# Changing a nanobody's interface with a carboxypeptidase regulatory-like domain protein

The target is a carboxypeptidase regulatory-like domain-containing protein from a Deltaproteobacteria bacterium.

Target sequence: MKILMTLAAFLAFSIWASAGETVTVSGKTIFEGMGVEEVRILAEGGGMKKEFKSTYHGTFRVELPPGVYTLKARGALPGLELAGDKSIEVKGGERRLDRVTIPLHGSK

The binder is a 116-residue nanobody.

Starting sequence: EVKLVESGGGLVQPGGSLRLSCAASGSTRPFFLMGWYRQTPGKQRDLVADIRIAGVTNYGDSVKGRFTISRDNTKNTVYLQMNSLKPEDTAVYYCYGVLTPRSTYWGQGTQVTVSS

The site, built from loops and strands, combines a hydrophobic patch (target F31, M34, V36, L77, P78 and L80) with acidic side chains (target E32, E37 and E38). Numbering runs sequentially along each chain rather than following an antibody scheme. Every structure and binding outcome here comes from computation, not experiment.

The nanobody starts with all its binding loops engaged. In CDR1, R29 pairs with target E37, while P30 and F32 rest on the hydrophobic patch. In CDR2, R52 and A54 meet target E32, and I53 lies against target M34. In CDR3, V98, T100 and P101 cover the area around target E37, L77 and P78, and R102 pairs with target E38.

Each mutant is built from and compared with the template, the best design so far. All changes are in the binder.

## P101I

P101I weakens predicted binding. The CDR3 proline sits against target E37 and L77, and with isoleucine the binder cannot be placed reliably. Both side chains are nonpolar, but proline also restricts the backbone, so its ring may hold the loop in a useful shape.

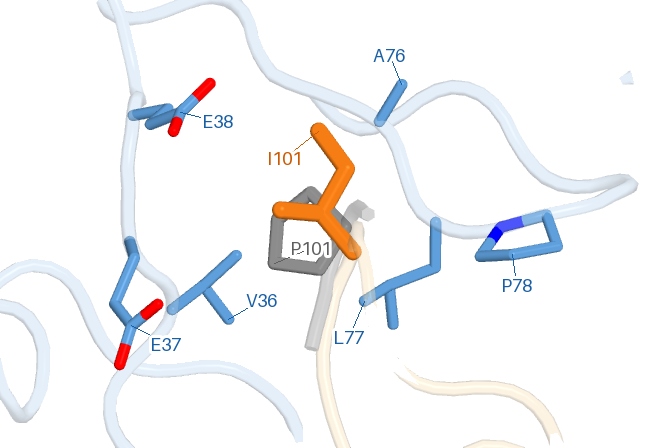
P101I, with the old side chain in gray, the new in orange, and target residues including E37, E38 and L77 in blue. Only one of the repeated predictions is pictured each time, with dashes for its possible hydrogen bonds; the text goes by what most predictions agree on, which may be fewer bonds.

## R52Y

Predicted binding is much weaker with R52Y. This CDR2 arginine lies against target F31 and E32 and forms a salt bridge, a pairing of opposite charges, with E32. Tyrosine substitutes a rigid, neutral ring that may fit poorly here, though the mutant's pose is too uncertain to tell.

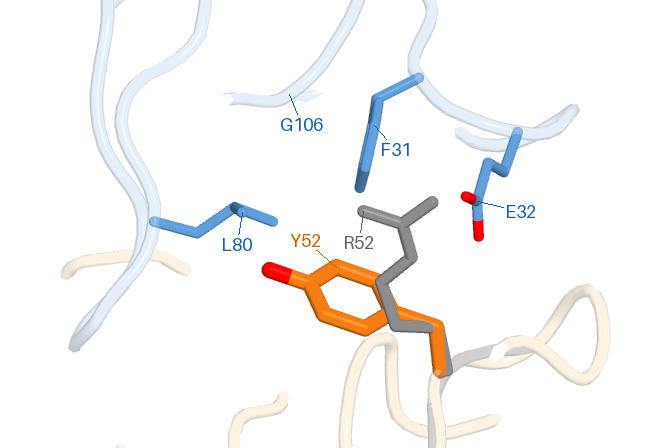
R52Y overlaid on the template's pose, near target F31, E32 and L80.

## R29H

R29H makes predicted binding much weaker. In CDR1, arginine leans on target M34, hydrogen-bonds to the backbone of target G35 and forms a salt bridge with target E37. No dependable pose emerges with histidine, which is shorter and mostly uncharged, and probably cannot span these partners.

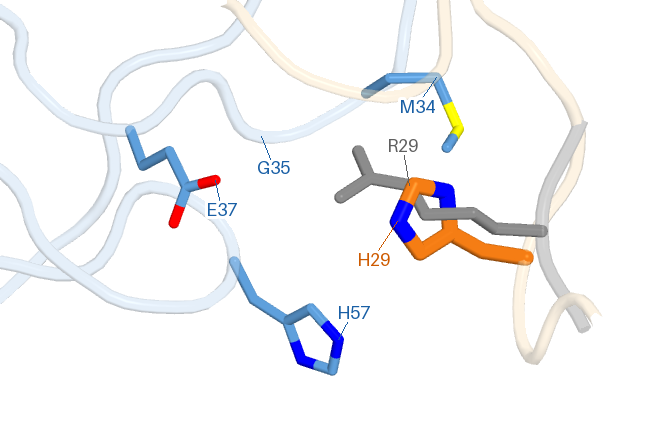
R29H beside target M34, G35 and E37.

## R52K

With R52K, predicted binding is far weaker. Lysine keeps the positive charge that arginine offers target E32, yet the complex is no longer modelled with confidence. Charge alone seems insufficient, and the hydrogen-bonding geometry of arginine's flat guanidinium group may matter.

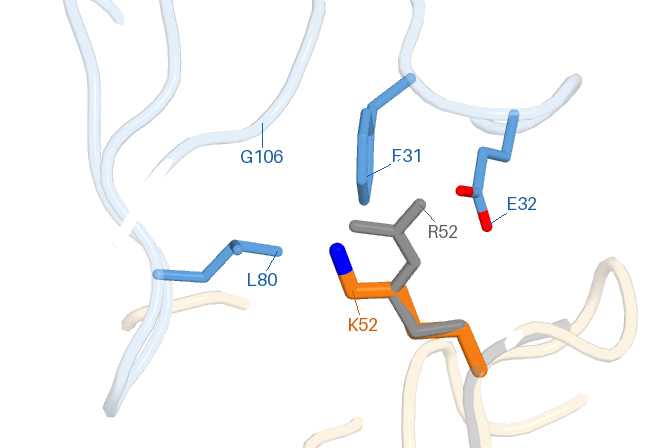
R52K overlaid on the template's pose, near target F31, E32 and L80.

## L33N

L33N gives weaker predicted binding. The CDR1 leucine only grazes target P78, and asparagine makes no consistent contact. Binder A54 also loses its backbone hydrogen bond to target E32, suggesting that leucine helps position the neighbouring CDR2.

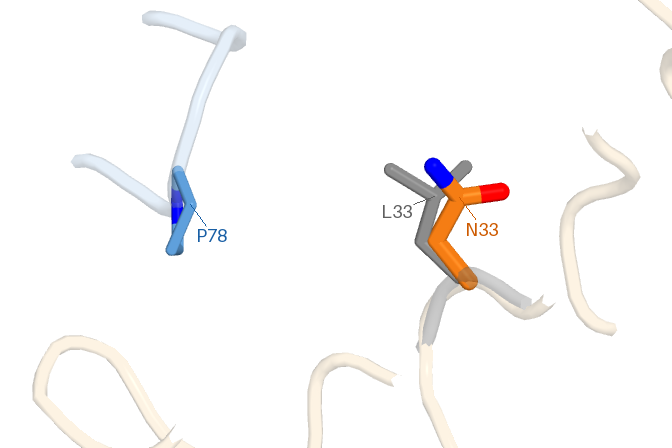
L33N near target P78.

## R52P

The R52P mutant is predicted to bind much more weakly. Proline cannot replace arginine's salt bridge to target E32 or donate a hydrogen bond. It might also distort CDR2, but there is no trustworthy pose in which to check.

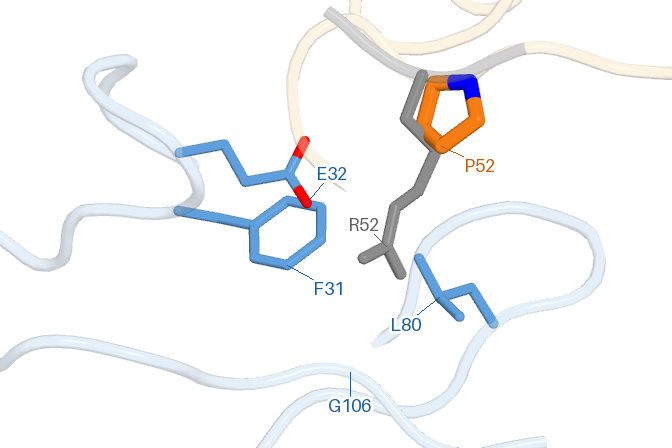
R52P overlaid on the template's pose, near target F31, E32 and L80.

## T28S

T28S leaves predicted binding about the same and is not kept. Neither residue makes a lasting contact from this CDR1 position, so removing a methyl group plausibly matters little.

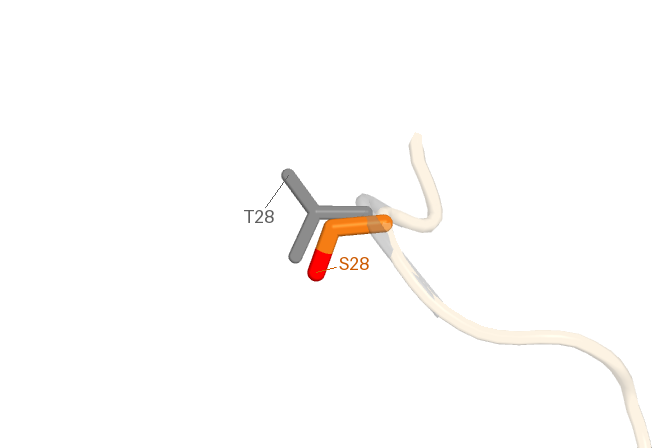
T28S, with no target residue close enough to draw.

## R29Y+T100Y

Together, R29Y+T100Y give far weaker predicted binding. The changes remove the CDR1 arginine that engages target M34, G35 and E37, along with the CDR3 threonine resting on E37. The mutant's placement is uncertain. Lost charge or added bulk could be responsible, and the effects of the two changes cannot be separated.

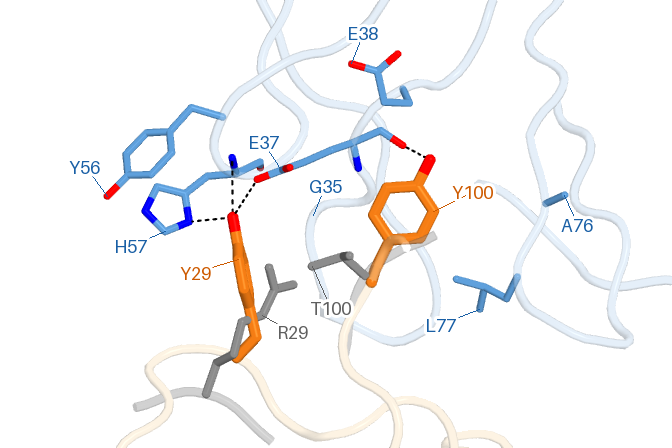
R29Y+T100Y among target residues including G35, E37, E38 and L77.

## F32L

Predicted binding is essentially unchanged by F32L, and the template keeps phenylalanine. From CDR1, the ring contacts target F31, M34, V36 and L77. Leucine loses target F31 but retains the rest, which suggests that hydrophobic coverage matters more here than aromaticity.

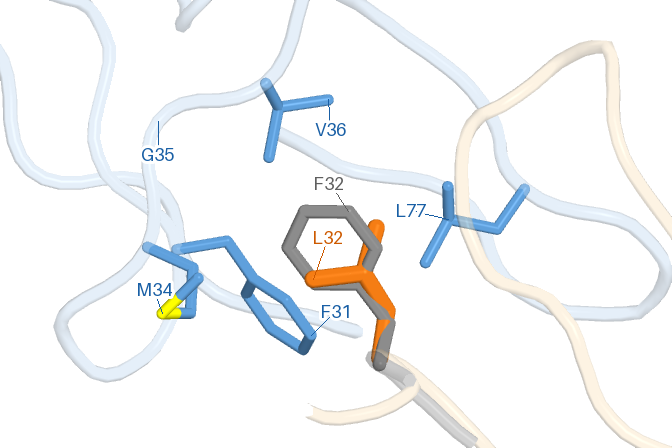
F32L with target F31, M34, V36 and L77.

## R52M

R52M leads to much weaker predicted binding. Methionine is long and flexible like arginine, but has no polar tip to pair with target E32. The pose becomes unreliable, suggesting that filling the space beside target F31 is not enough.

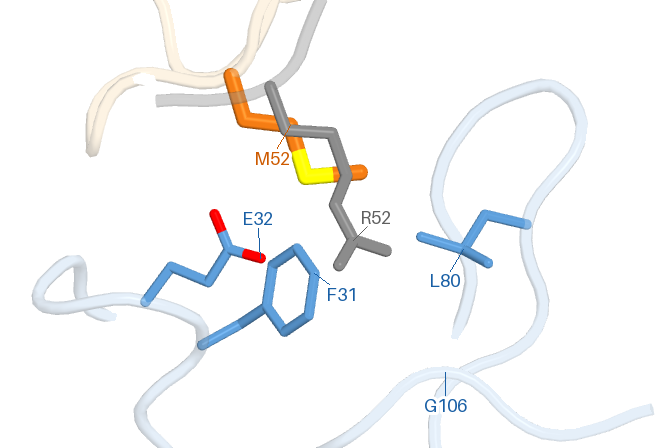
R52M beside target F31, E32 and L80.

## R29L

For R29L, predicted binding is much weaker. Leucine could in principle mimic arginine's nonpolar contact with target M34, but not its bonds to target G35 and E37. The mutant has no well-defined pose, and together with R29H it points to a need for arginine's reach and charge.

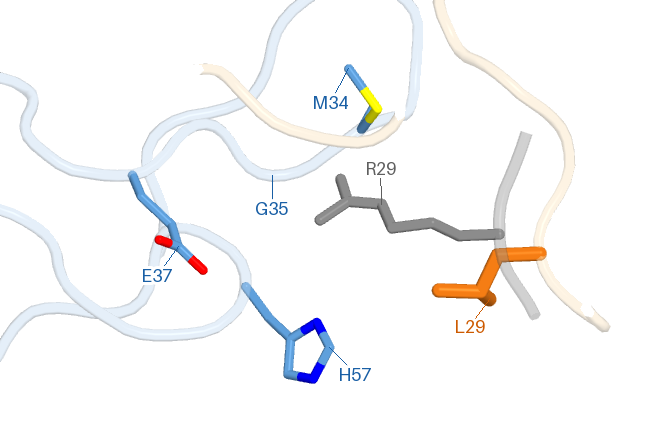
R29L beside target M34, G35 and E37.

## R52T

R52T makes predicted binding stronger, and this mutant becomes the template. Threonine gives up the salt bridge and the contact with target F31, but stays against target E32 and hydrogen-bonds to it. The backbone of binder I53 gains a hydrogen bond to E32 as well.

A short hydroxyl-bearing side chain may let CDR2 close around the glutamate. The position seems to need a polar contact of suitable geometry, which arginine and threonine provide in different ways and which lysine and tyrosine apparently do not.

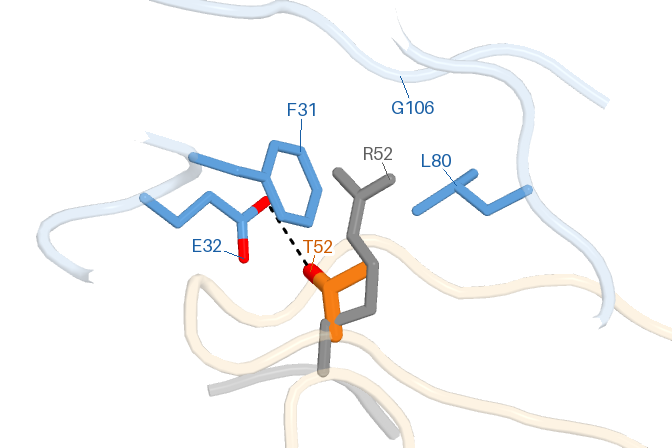
R52T beside target F31, E32 and L80.

## A54S

Predicted binding becomes much weaker with A54S. Serine preserves alanine's close contact and backbone hydrogen bond with target E32, and even adds a side-chain hydrogen bond. The contacts do not explain the result, and an extra bond in CDR2 is evidently no guarantee of improvement.

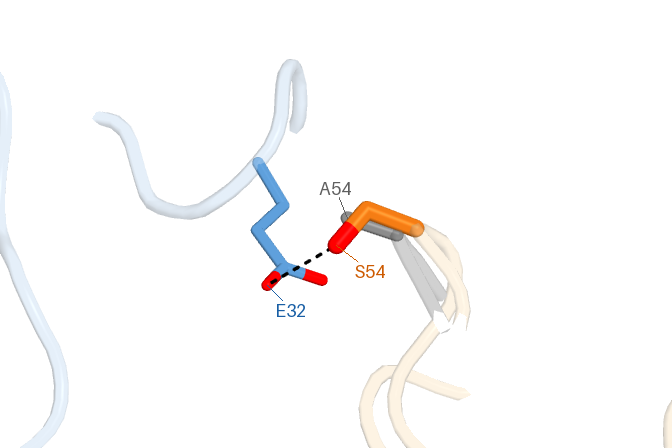
A54S beside target E32.

## T100S

T100S strengthens predicted binding and joins R52T in the template. Threonine rests against target E37, whereas serine only brushes target E37, L77 and P78. Binder P101 gains contact with target E38, while binder R29 loses its salt bridge to E37. Removing the methyl group may let CDR3 settle in a way that outweighs that loss.

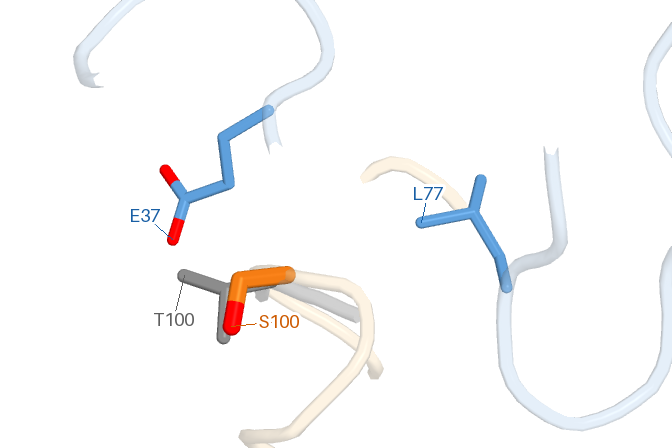
T100S near target E37 and L77.

## T52I

With T52I, predicted binding is far weaker. Isoleucine branches like threonine but is larger and lacks the hydroxyl that bonds to target E32. No reliable pose results, which supports the idea that threonine's polar contact is important.

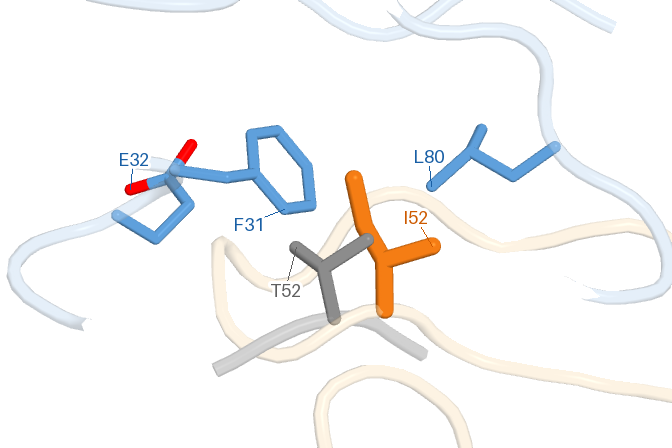
T52I beside target F31, E32 and L80.

## N58S+T104S

N58S+T104S gives stronger predicted binding, and both changes enter the template. At CDR2 position 58, old and new residues alike only skim target K108. In CDR3, S104 sits against target P78, which threonine hardly reaches. Binder R29 also recovers its salt bridge to target E37, and binder T52 regains close packing with target E32. The contacts hint at a role for T104S, but neither change is tested alone.

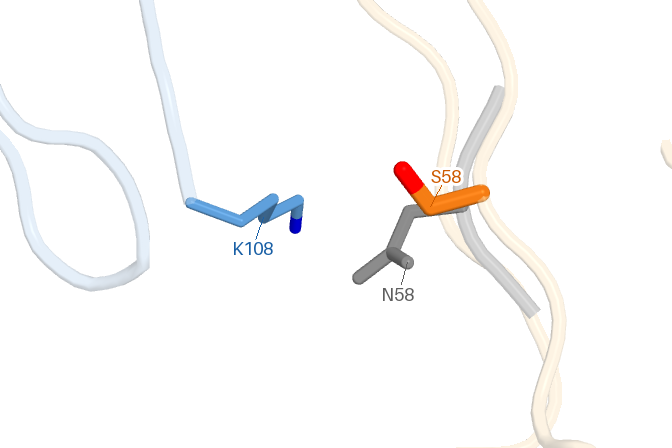
N58S near target K108.

## V98I

V98I yields much weaker predicted binding. Both valine and isoleucine contact target L77 and P78 from CDR3. Elsewhere, binder F32 gains contact with target G35, and binder I53 loses its backbone hydrogen bond to target E32. The extra carbon may shift the binder enough to loosen CDR2.

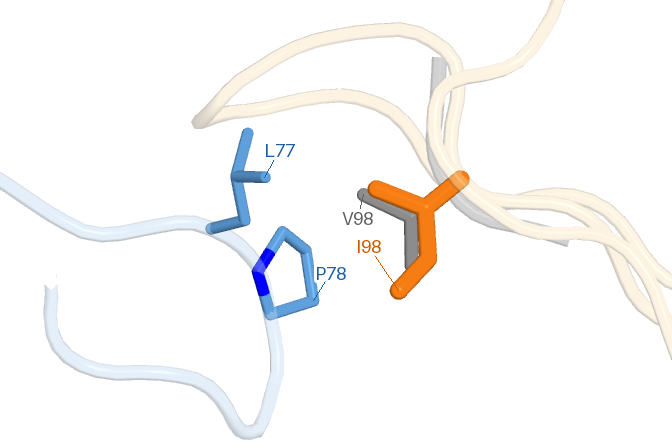
V98I beside target L77 and P78.

## The final design

The best design is R52T+N58S+T100S+T104S. Its predicted binding is much stronger than that of the starting nanobody, and its interface is modelled with confidence.

Final sequence: EVKLVESGGGLVQPGGSLRLSCAASGSTRPFFLMGWYRQTPGKQRDLVADITIAGVTSYGDSVKGRFTISRDNTKNTVYLQMNSLKPEDTAVYYCYGVLSPRSSYWGQGTQVTVSS

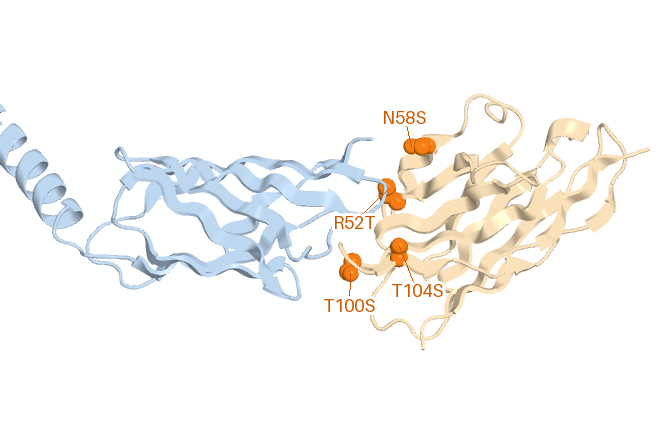
The final complex, with the target in pale blue, the binder in pale orange and the side chains that differ from the start as orange spheres.

## What this target wants from a binder

The predictions favor well-placed polar partners for the target's glutamates. Target E32 is held by the hydroxyl of binder T52 and the backbones of I53 and A54. Arginine is preferred at binder position 29, where it reaches target M34, G35 and E37. In the final model, binder R102 pairs with target E38 and binder D50 with target K108, although no mutant tests either.

Over the hydrophobic patch, the predictions favor closely fitting nonpolar binder residues: phenylalanine or leucine at 32, leucine at 33, valine at 98 and proline at 101. Serine is favored at 100, and at 58 and 104 as a pair.

They argue against histidine or leucine at binder position 29, and against tyrosine, lysine, proline, methionine or isoleucine at 52. Even small additions call for caution, since A54S and V98I each add just one non-hydrogen atom and make predicted binding much weaker.